# A minibinder at the surface of holo-[acyl-carrier-protein] synthase

The target was holo-[acyl-carrier-protein] synthase from a Marinimicrobia bacterium: MTELSIGVDIVSIDRVEKILNSDISGRFLDRVFTDEEIIYCESRVRPSQHFAGRFAAKEAVKKAIMSKGMNYQTIFKDIEIKSKYNGAPFVKLPIKYSSNFSCECSISHDSDSAVAFVIMQKK

The starting binder had 90 residues: DDDDDDDDDEALIANLKRHPRALRAAKRVVKSARNDPGVSSETLAATLDDAFFTIYLFDGDDDDDAEAKVIDRFLENGQYPRLVEIILKV

A model of the two together, with the target as the first chain:
Amino acid sequence: MTELSIGVDIVSIDRVEKILNSDISGRFLDRVFTDEEIIYCESRVRPSQHFAGRFAAKEAVKKAIMSKGMNYQTIFKDIEIKSKYNGAPFVKLPIKYSSNFSCECSISHDSDSAVAFVIMQKK
Amino acid sequence: DDDDDDDDDEALIANLKRHPRALRAAKRVVKSARNDPGVSSETLAATLDDAFFTIYLFDGDDDDDAEAKVIDRFLENGQYPRLVEIILKV
């Protein structure tokens, strides 16, 4: 029987845009996103939408990890969201999780919010 | 700095009470760290900083910068034992 853990998160796009335009934007970017994620999101037509989606995905991964009682040491920047050739999100985790778990992610949005859904499964 | 520390404690307590999602996340981090004596102070600080960013996204309003500065002072001053005590007490 395969053990699953699930995480979901919803993030306001307007809220992320306010943070990106505020005095704490540099700290937010430095703490949450990798350089590759920043380059990707800033290249999009609506950067705040893509930042919101990646933040929601990172939070969903953290929730999935924590729901199985795994340690608290996972920080946002250690969870990298990449895009596959078909545009689908791909989650890159530290080796201590990726060696034992697979992680699948889906991200969707409307004009107001981004939502991410994550399934983690023991290999 | 002692007089400023007392004002920062009260500001932090008020901040945490206004942001229960961030407080729950911070409590989880603190309790998990107490159960794992191998956790470095740098790791604890980084995970607490992550927990507090939820304030800016879920409960934040126009005054988020002032609240962030209170938290930053605790983190920058290395006052993790006092911060931990407050988180557990609230």

The site was a hydrophobic patch, including target Val16, Ile19, Phe28, Val32 and Phe55, bordered by basic side chains and a loop around Tyr72. The binder's third helix lay across it, flanked by the second and fourth. All structures here were modeled, so every effect on binding should be read as a prediction, not a measurement. Each mutant was made from the best design so far, called the incumbent.

## The third helix and the hydrophobic patch

The first mutant combined Asp50 to Ser, Phe53 to Tyr and Asp65 to Asn, and its predicted hold on the target was looser than the starting design's. Binder Asp50 had formed salt bridges with target Arg31 and Lys62 and a hydrogen bond to the backbone of target Phe76, while binder Phe53 had rested on the patch. The mutant could not be placed reliably. Losing the carboxylate was a plausible cause, though it was not tested alone.

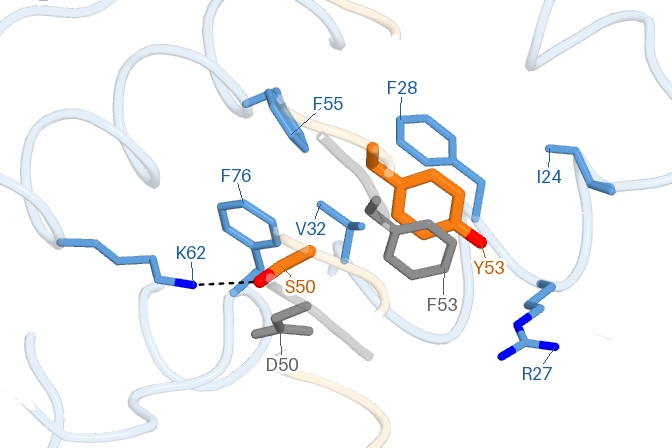
Binder Phe53 to Tyr and Asp50 to Ser, with old side chains gray, new ones orange, and target residues including Phe28, Lys62 and Phe76 blue. Each close-up shows one of several predicted models, with close polar atoms joined by dashes; the text counts only contacts that most of the models share.

Leu57 to Pro was modeled next, and it appeared to impair binding. The leucine had covered target Val16, Ile19 and Phe55, and no dependable complex emerged without it. Proline lacks the amide hydrogen that a helix needs, so it probably disturbed the third helix as well as removing hydrophobic surface.

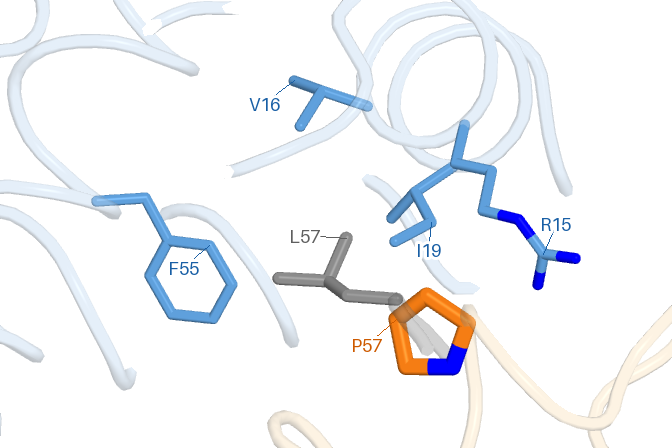
Binder Leu57 to Pro, with target Arg15, Val16, Ile19 and Phe55.

With Leu57 to Met, the binder ended up binding better in the prediction. Methionine kept the leucine's partners and added target Arg15 and Phe28, perhaps because its longer, flexible chain followed the patch more closely. The binder shifted, bringing its Phe53 against target Ile19 and Phe55 while giving up some loop contacts. This mutant became the incumbent.

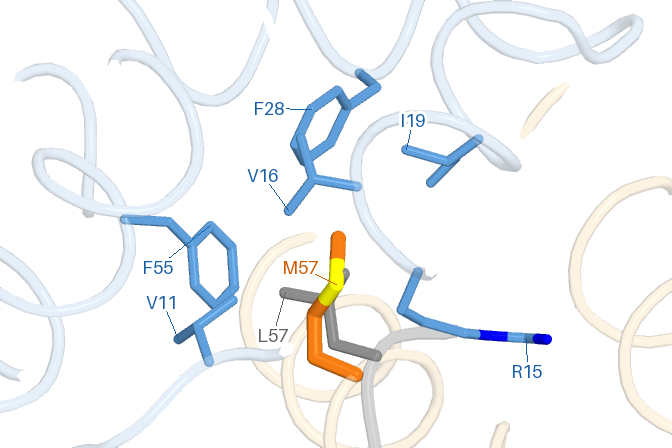
Binder Leu57 to Met, with target Arg15, Val16, Ile19, Phe28 and Phe55.

Judged against that incumbent, the mutant carrying Phe53 to Ile and Asn77 to Phe had a looser computed hold. Isoleucine reached target Phe76 but lost Ile19 and Arg31, suggesting that a branched chain could not span the same surface as a flat ring. Binder position 77, on the fourth helix, made no lasting contact in either form.

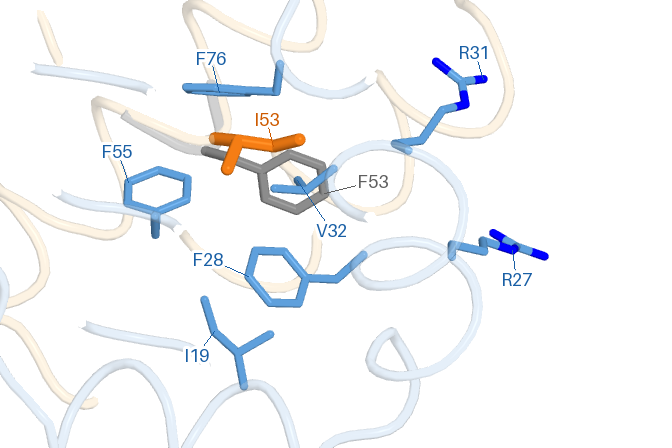
Binder Phe53 to Ile, with target Ile19, Phe28, Arg31 and Phe76.

## The patch and its margins

Modeled together, Ala33 to Thr, Asp65 to Asn and Ala68 to Trp appeared to enhance binding. On the fourth helix, tryptophan reached target Ile24 where alanine had found no partner. Binder Thr33 only grazed target Gln73, binder Asn65 made no steady contact, and the bridge from binder Asp50 to target Lys62 lapsed. The added hydrophobic contact was an attractive but unproven explanation. All three mutations were kept.

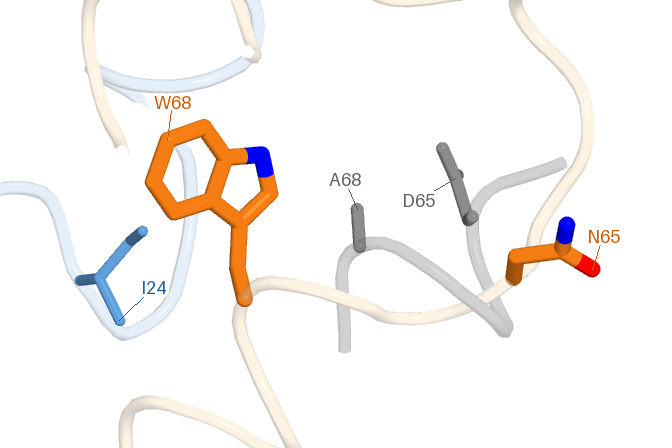
Binder Ala68 to Trp and Asp65 to Asn near target Ile24, with the old binder laid onto the new pose.

Phe53 to His left the binder with worse predicted binding. Histidine formed a hydrogen bond to target Arg27 but let go of Ile19 and Phe55. The smaller, more polar ring apparently gave up more in hydrophobic burial than that bond repaid.

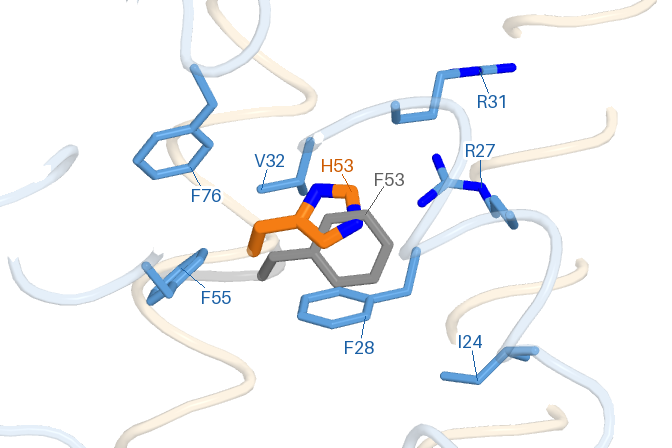
Binder Phe53 to His, with target Arg27, Phe28, Arg31 and Phe55.

The mutant combining Asp36 to Gln, Thr43 to His, Tyr56 to Gln and Asp61 to Glu was predicted to hold more loosely than the incumbent. Binder Gln36 and His43 gained hydrogen bonds to the target backbone at Asn71 and Gln73, respectively, and binder Glu61 brushed target Arg15. On the third helix, however, the tyrosine's packing against target Arg15 and Ile19 was gone, a loss that may have outweighed the polar gains.

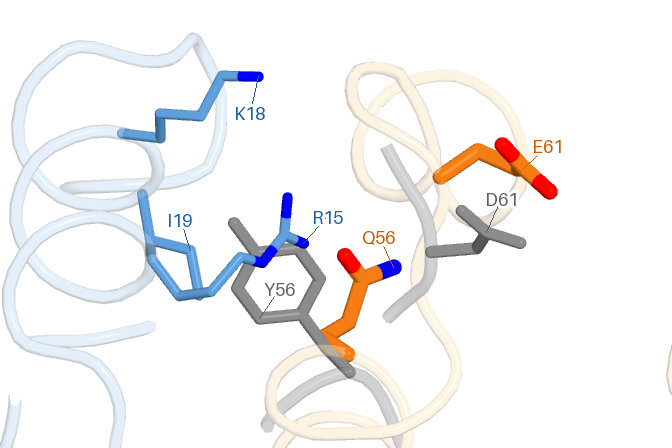
Binder Tyr56 to Gln and Asp61 to Glu, with target Arg15, Lys18 and Ile19.

When Thr54 to Ser and Phe58 to Ile were modeled, binding appeared to improve. Both lay on the third helix. Serine preserved the hydrogen bond to target Glu59 and touched Phe55. The phenylalanine had only skimmed target Arg15, whereas isoleucine settled against target Val11, Ile19, Phe28 and Phe55. The smaller pair may have let the helix seat more closely, and both were carried forward.

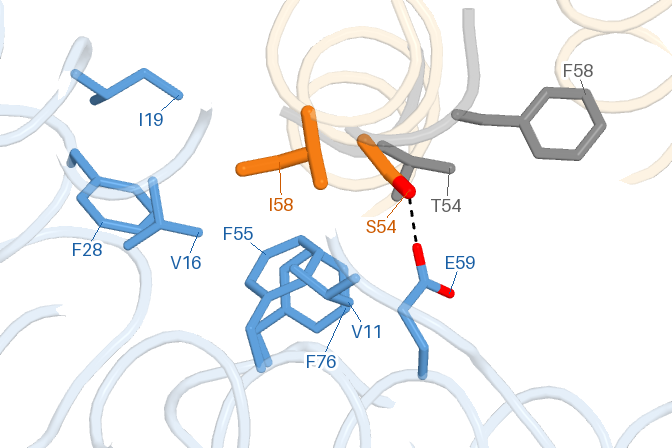
Binder Thr54 to Ser and Phe58 to Ile, with target Val11, Ile19, Phe28, Phe55 and Glu59.

As for Ser32 to Leu, Thr33 to Ser, Asp49 to Ser and Phe53 to Trp, the binder ended up with worse computed binding. Tryptophan touched more of the patch, and the mutated second-helix residues traded target Gln73 for Tyr72. Binder Ser49, though, could not replace the aspartate's salt bridges to target Arg27 and Arg31. Lost charge pairing or the bulk of the indole could have been responsible.

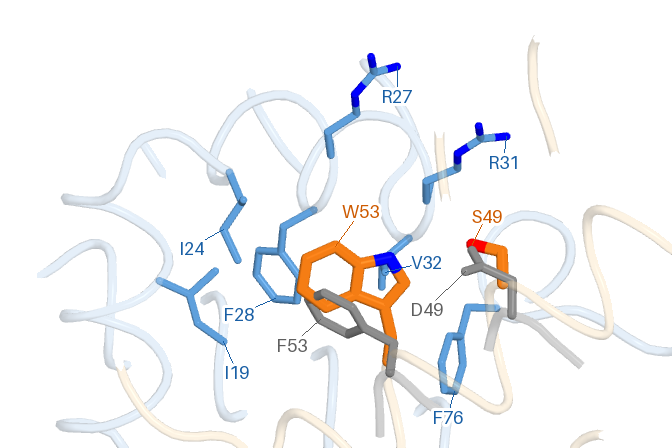
Binder Phe53 to Trp and Asp49 to Ser, with target Ile19, Arg27, Phe28 and Arg31.

On its own, Phe53 to Tyr gave a looser predicted hold than the incumbent's. The ring left target Ile24 for Val32 and Phe55, while binder Met57 lost target Ile19 and binder Ile58 lost target Phe55. The added hydroxyl found no hydrogen-bond partner on the target and may have unsettled the neighboring packing in this design.

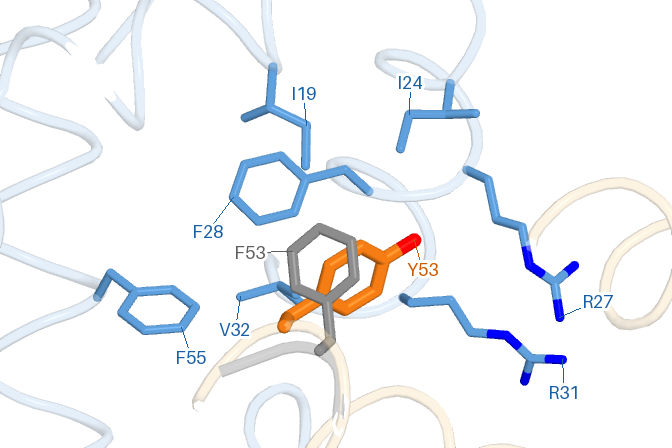
Binder Phe53 to Tyr, with target Ile19, Ile24, Phe28, Val32 and Phe55.

## The charged rim

The next model carried Asp49 to Glu, Tyr56 to Leu and Asp72 to Phe, and binding appeared impaired. Glutamate kept the bridges to target Arg27 and Arg31, and leucine touched target Ile19. On the fourth helix, phenylalanine exchanged a bridge to target Arg27 for packing against Ile24 and Arg27. These local contacts did not explain the decline, although binder Phe53 and Ile58 both lost some contact with the patch.

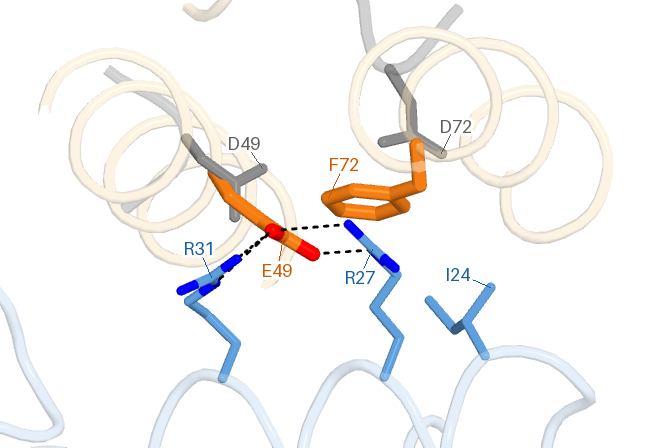
Binder Asp49 to Glu and Asp72 to Phe, with target Ile24, Arg27 and Arg31.

After Thr47 to Asp, Asp50 to Lys and Asp72 to Tyr, predicted binding was far worse, and no trustworthy arrangement of the complex was found. The mutations removed the acidic partners of target Lys62 and Arg27 and put a charge where threonine had met target Gln73. Repulsion between binder Lys50 and target Lys62 may well have contributed.

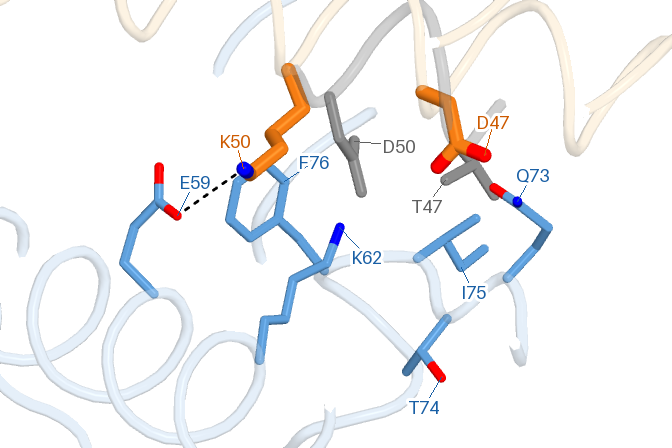
Binder Asp50 to Lys and Thr47 to Asp, with target Lys62, Gln73, Ile75 and Phe76.

Against the incumbent, the mutant with Asp36 to Ile, Asp50 to Met and Trp68 to Tyr had a far looser modeled hold. Methionine still lay against target Ile75 and Phe76, but the bridge to Lys62 and the bond to the Phe76 backbone were lost, and the binder shifted. Binder Ile36 remained peripheral, and binder Tyr68 retained target Ile24. Hydrophobic contact seemed a poor substitute for the carboxylate, although the accompanying mutations left room for doubt.

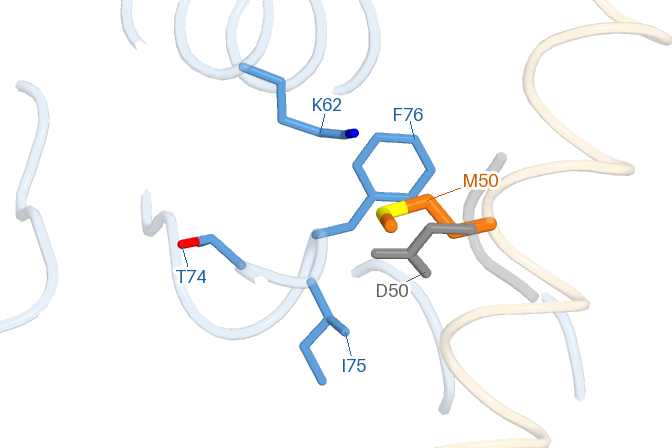
Binder Asp50 to Met, with target Lys62, Thr74, Ile75 and Phe76.

Asp36 to Tyr, Ser54 to Tyr and Met57 to Val, modeled as a set, appeared to weaken binding. From a binder loop, Tyr36 reached target Met70 and Asn71, while valine kept the methionine's contacts with target Ile19 and Ile24. Binder Tyr54 hydrogen-bonded to target Asp9 instead of Glu59, and binder Phe53 lost target Ile19 and Ile24. A large ring in place of serine may have hindered the seating of the helix.

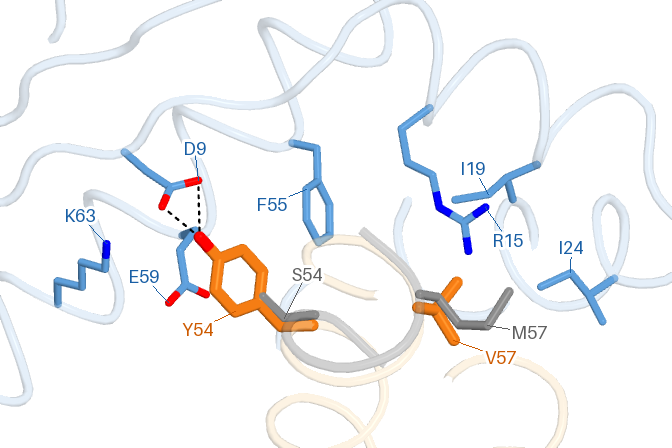
Binder Ser54 to Tyr and Met57 to Val, with target Asp9, Ile19, Ile24, Phe55 and Glu59.

## The loops and flanking contacts

With Thr47 to Leu, Asp61 to Ser, Asn65 to Ile and Glu76 to Asp, the binder was predicted to bind better. Threonine on the third helix had touched only target Gln73, whereas leucine lay along the target loop from Tyr72 to Ile75. The backbone bond to target Arg15 passed from binder Gly60 to Ser61, and binder Ile65 grazed the same arginine. Binder Asp76 lost the glutamate's bridges to target Arg27 and Arg31, a cost that broader loop packing may have offset. All four mutations entered the incumbent.

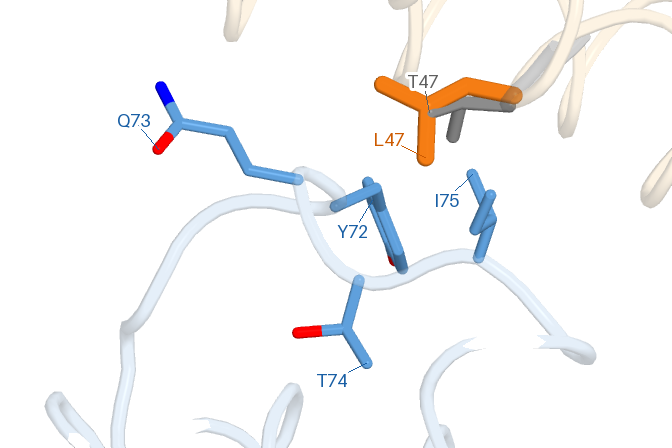
Binder Thr47 to Leu, with target Tyr72, Gln73, Thr74 and Ile75.

Phe53 to Tyr with Gly60 to Pro gave a computed hold neither clearly firmer nor looser, so the incumbent stayed. Tyrosine exchanged target Ile19 and Ile24 for Arg31, Val32 and Phe55, and the loop proline, like glycine, scarcely met target Arg15. Binder Tyr56 gained bonds and packing with that arginine, which might explain why tyrosine at position 53 was tolerated here.

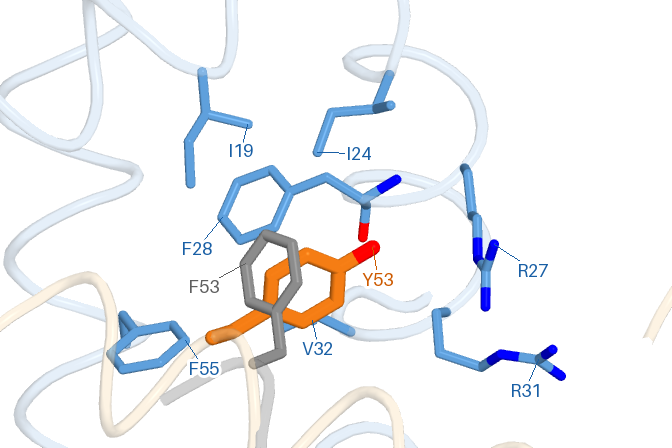
Binder Phe53 to Tyr, with target Ile19, Phe28, Arg31, Val32 and Phe55.

Asp49 to Glu, Gly60 to Pro and Asp72 to Phe were modeled together and appeared to enhance binding. The longer acid bridged target Arg27 as well as Arg31, phenylalanine lay against target Ile24 and Arg27, and proline remained marginal. The binder shifted, engaging target Gln73 through its Ser32 and Thr33. All three mutations were kept. The same glutamate and phenylalanine had fared worse alongside Tyr56 to Leu in an earlier incumbent, suggesting that the surrounding sequence mattered.

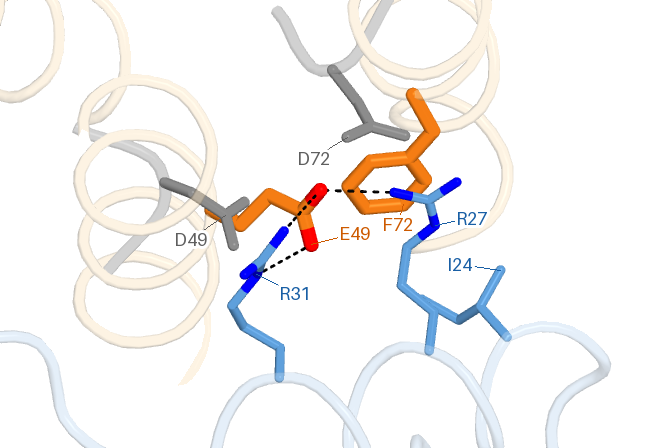
Binder Asp49 to Glu and Asp72 to Phe, with target Ile24, Arg27 and Arg31.

## The interface as a whole

That mutant was the best overall, with a confidently modeled interface and far better predicted binding than the start: DDDDDDDDDEALIANLKRHPRALRAAKRVVKSTRNDPGVSSETLAALLEDAFFSIYMIDPSDDDIAEWKVIFRFLDNGQYPRLVEIILKV

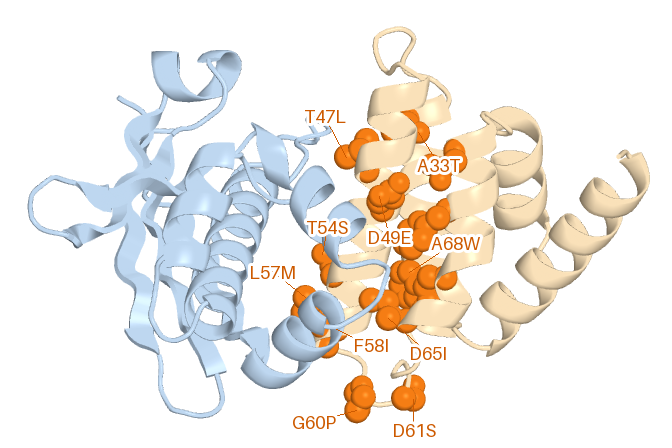
The whole final complex, with the target pale blue, the binder pale orange and side chains that differed from the start as orange spheres.

The predictions favored a third helix with a hydrophobic center: Phe53 and a flexible Met57 over target Phe28 and Phe55, and Tyr56 against target Arg15 and Ile19. Around that center, they favored a small polar residue at binder position 54 for target Glu59, an acid at 49 for target Arg27 and Arg31, and aspartate at 50. That aspartate's bond to the target Phe76 backbone survived in the final model, whereas its salt bridges proved less constant.

At the edges, the favored combinations placed binder Leu47 on the target loop and binder Ile65 and Phe72 against target Ile24, with binder Lys69 and Asp76 pairing with target Asp23 and Arg27, respectively. Binder Ile58 and Trp68 were retained but made no steady contact in the final model.

The predictions disfavored proline at binder position 57 and every combination that replaced Asp50 or Tyr56, and no mutant replacing Phe53 improved on its incumbent. New contacts at the margins generally failed to raise predicted affinity when the central packing or its polar anchors were given up.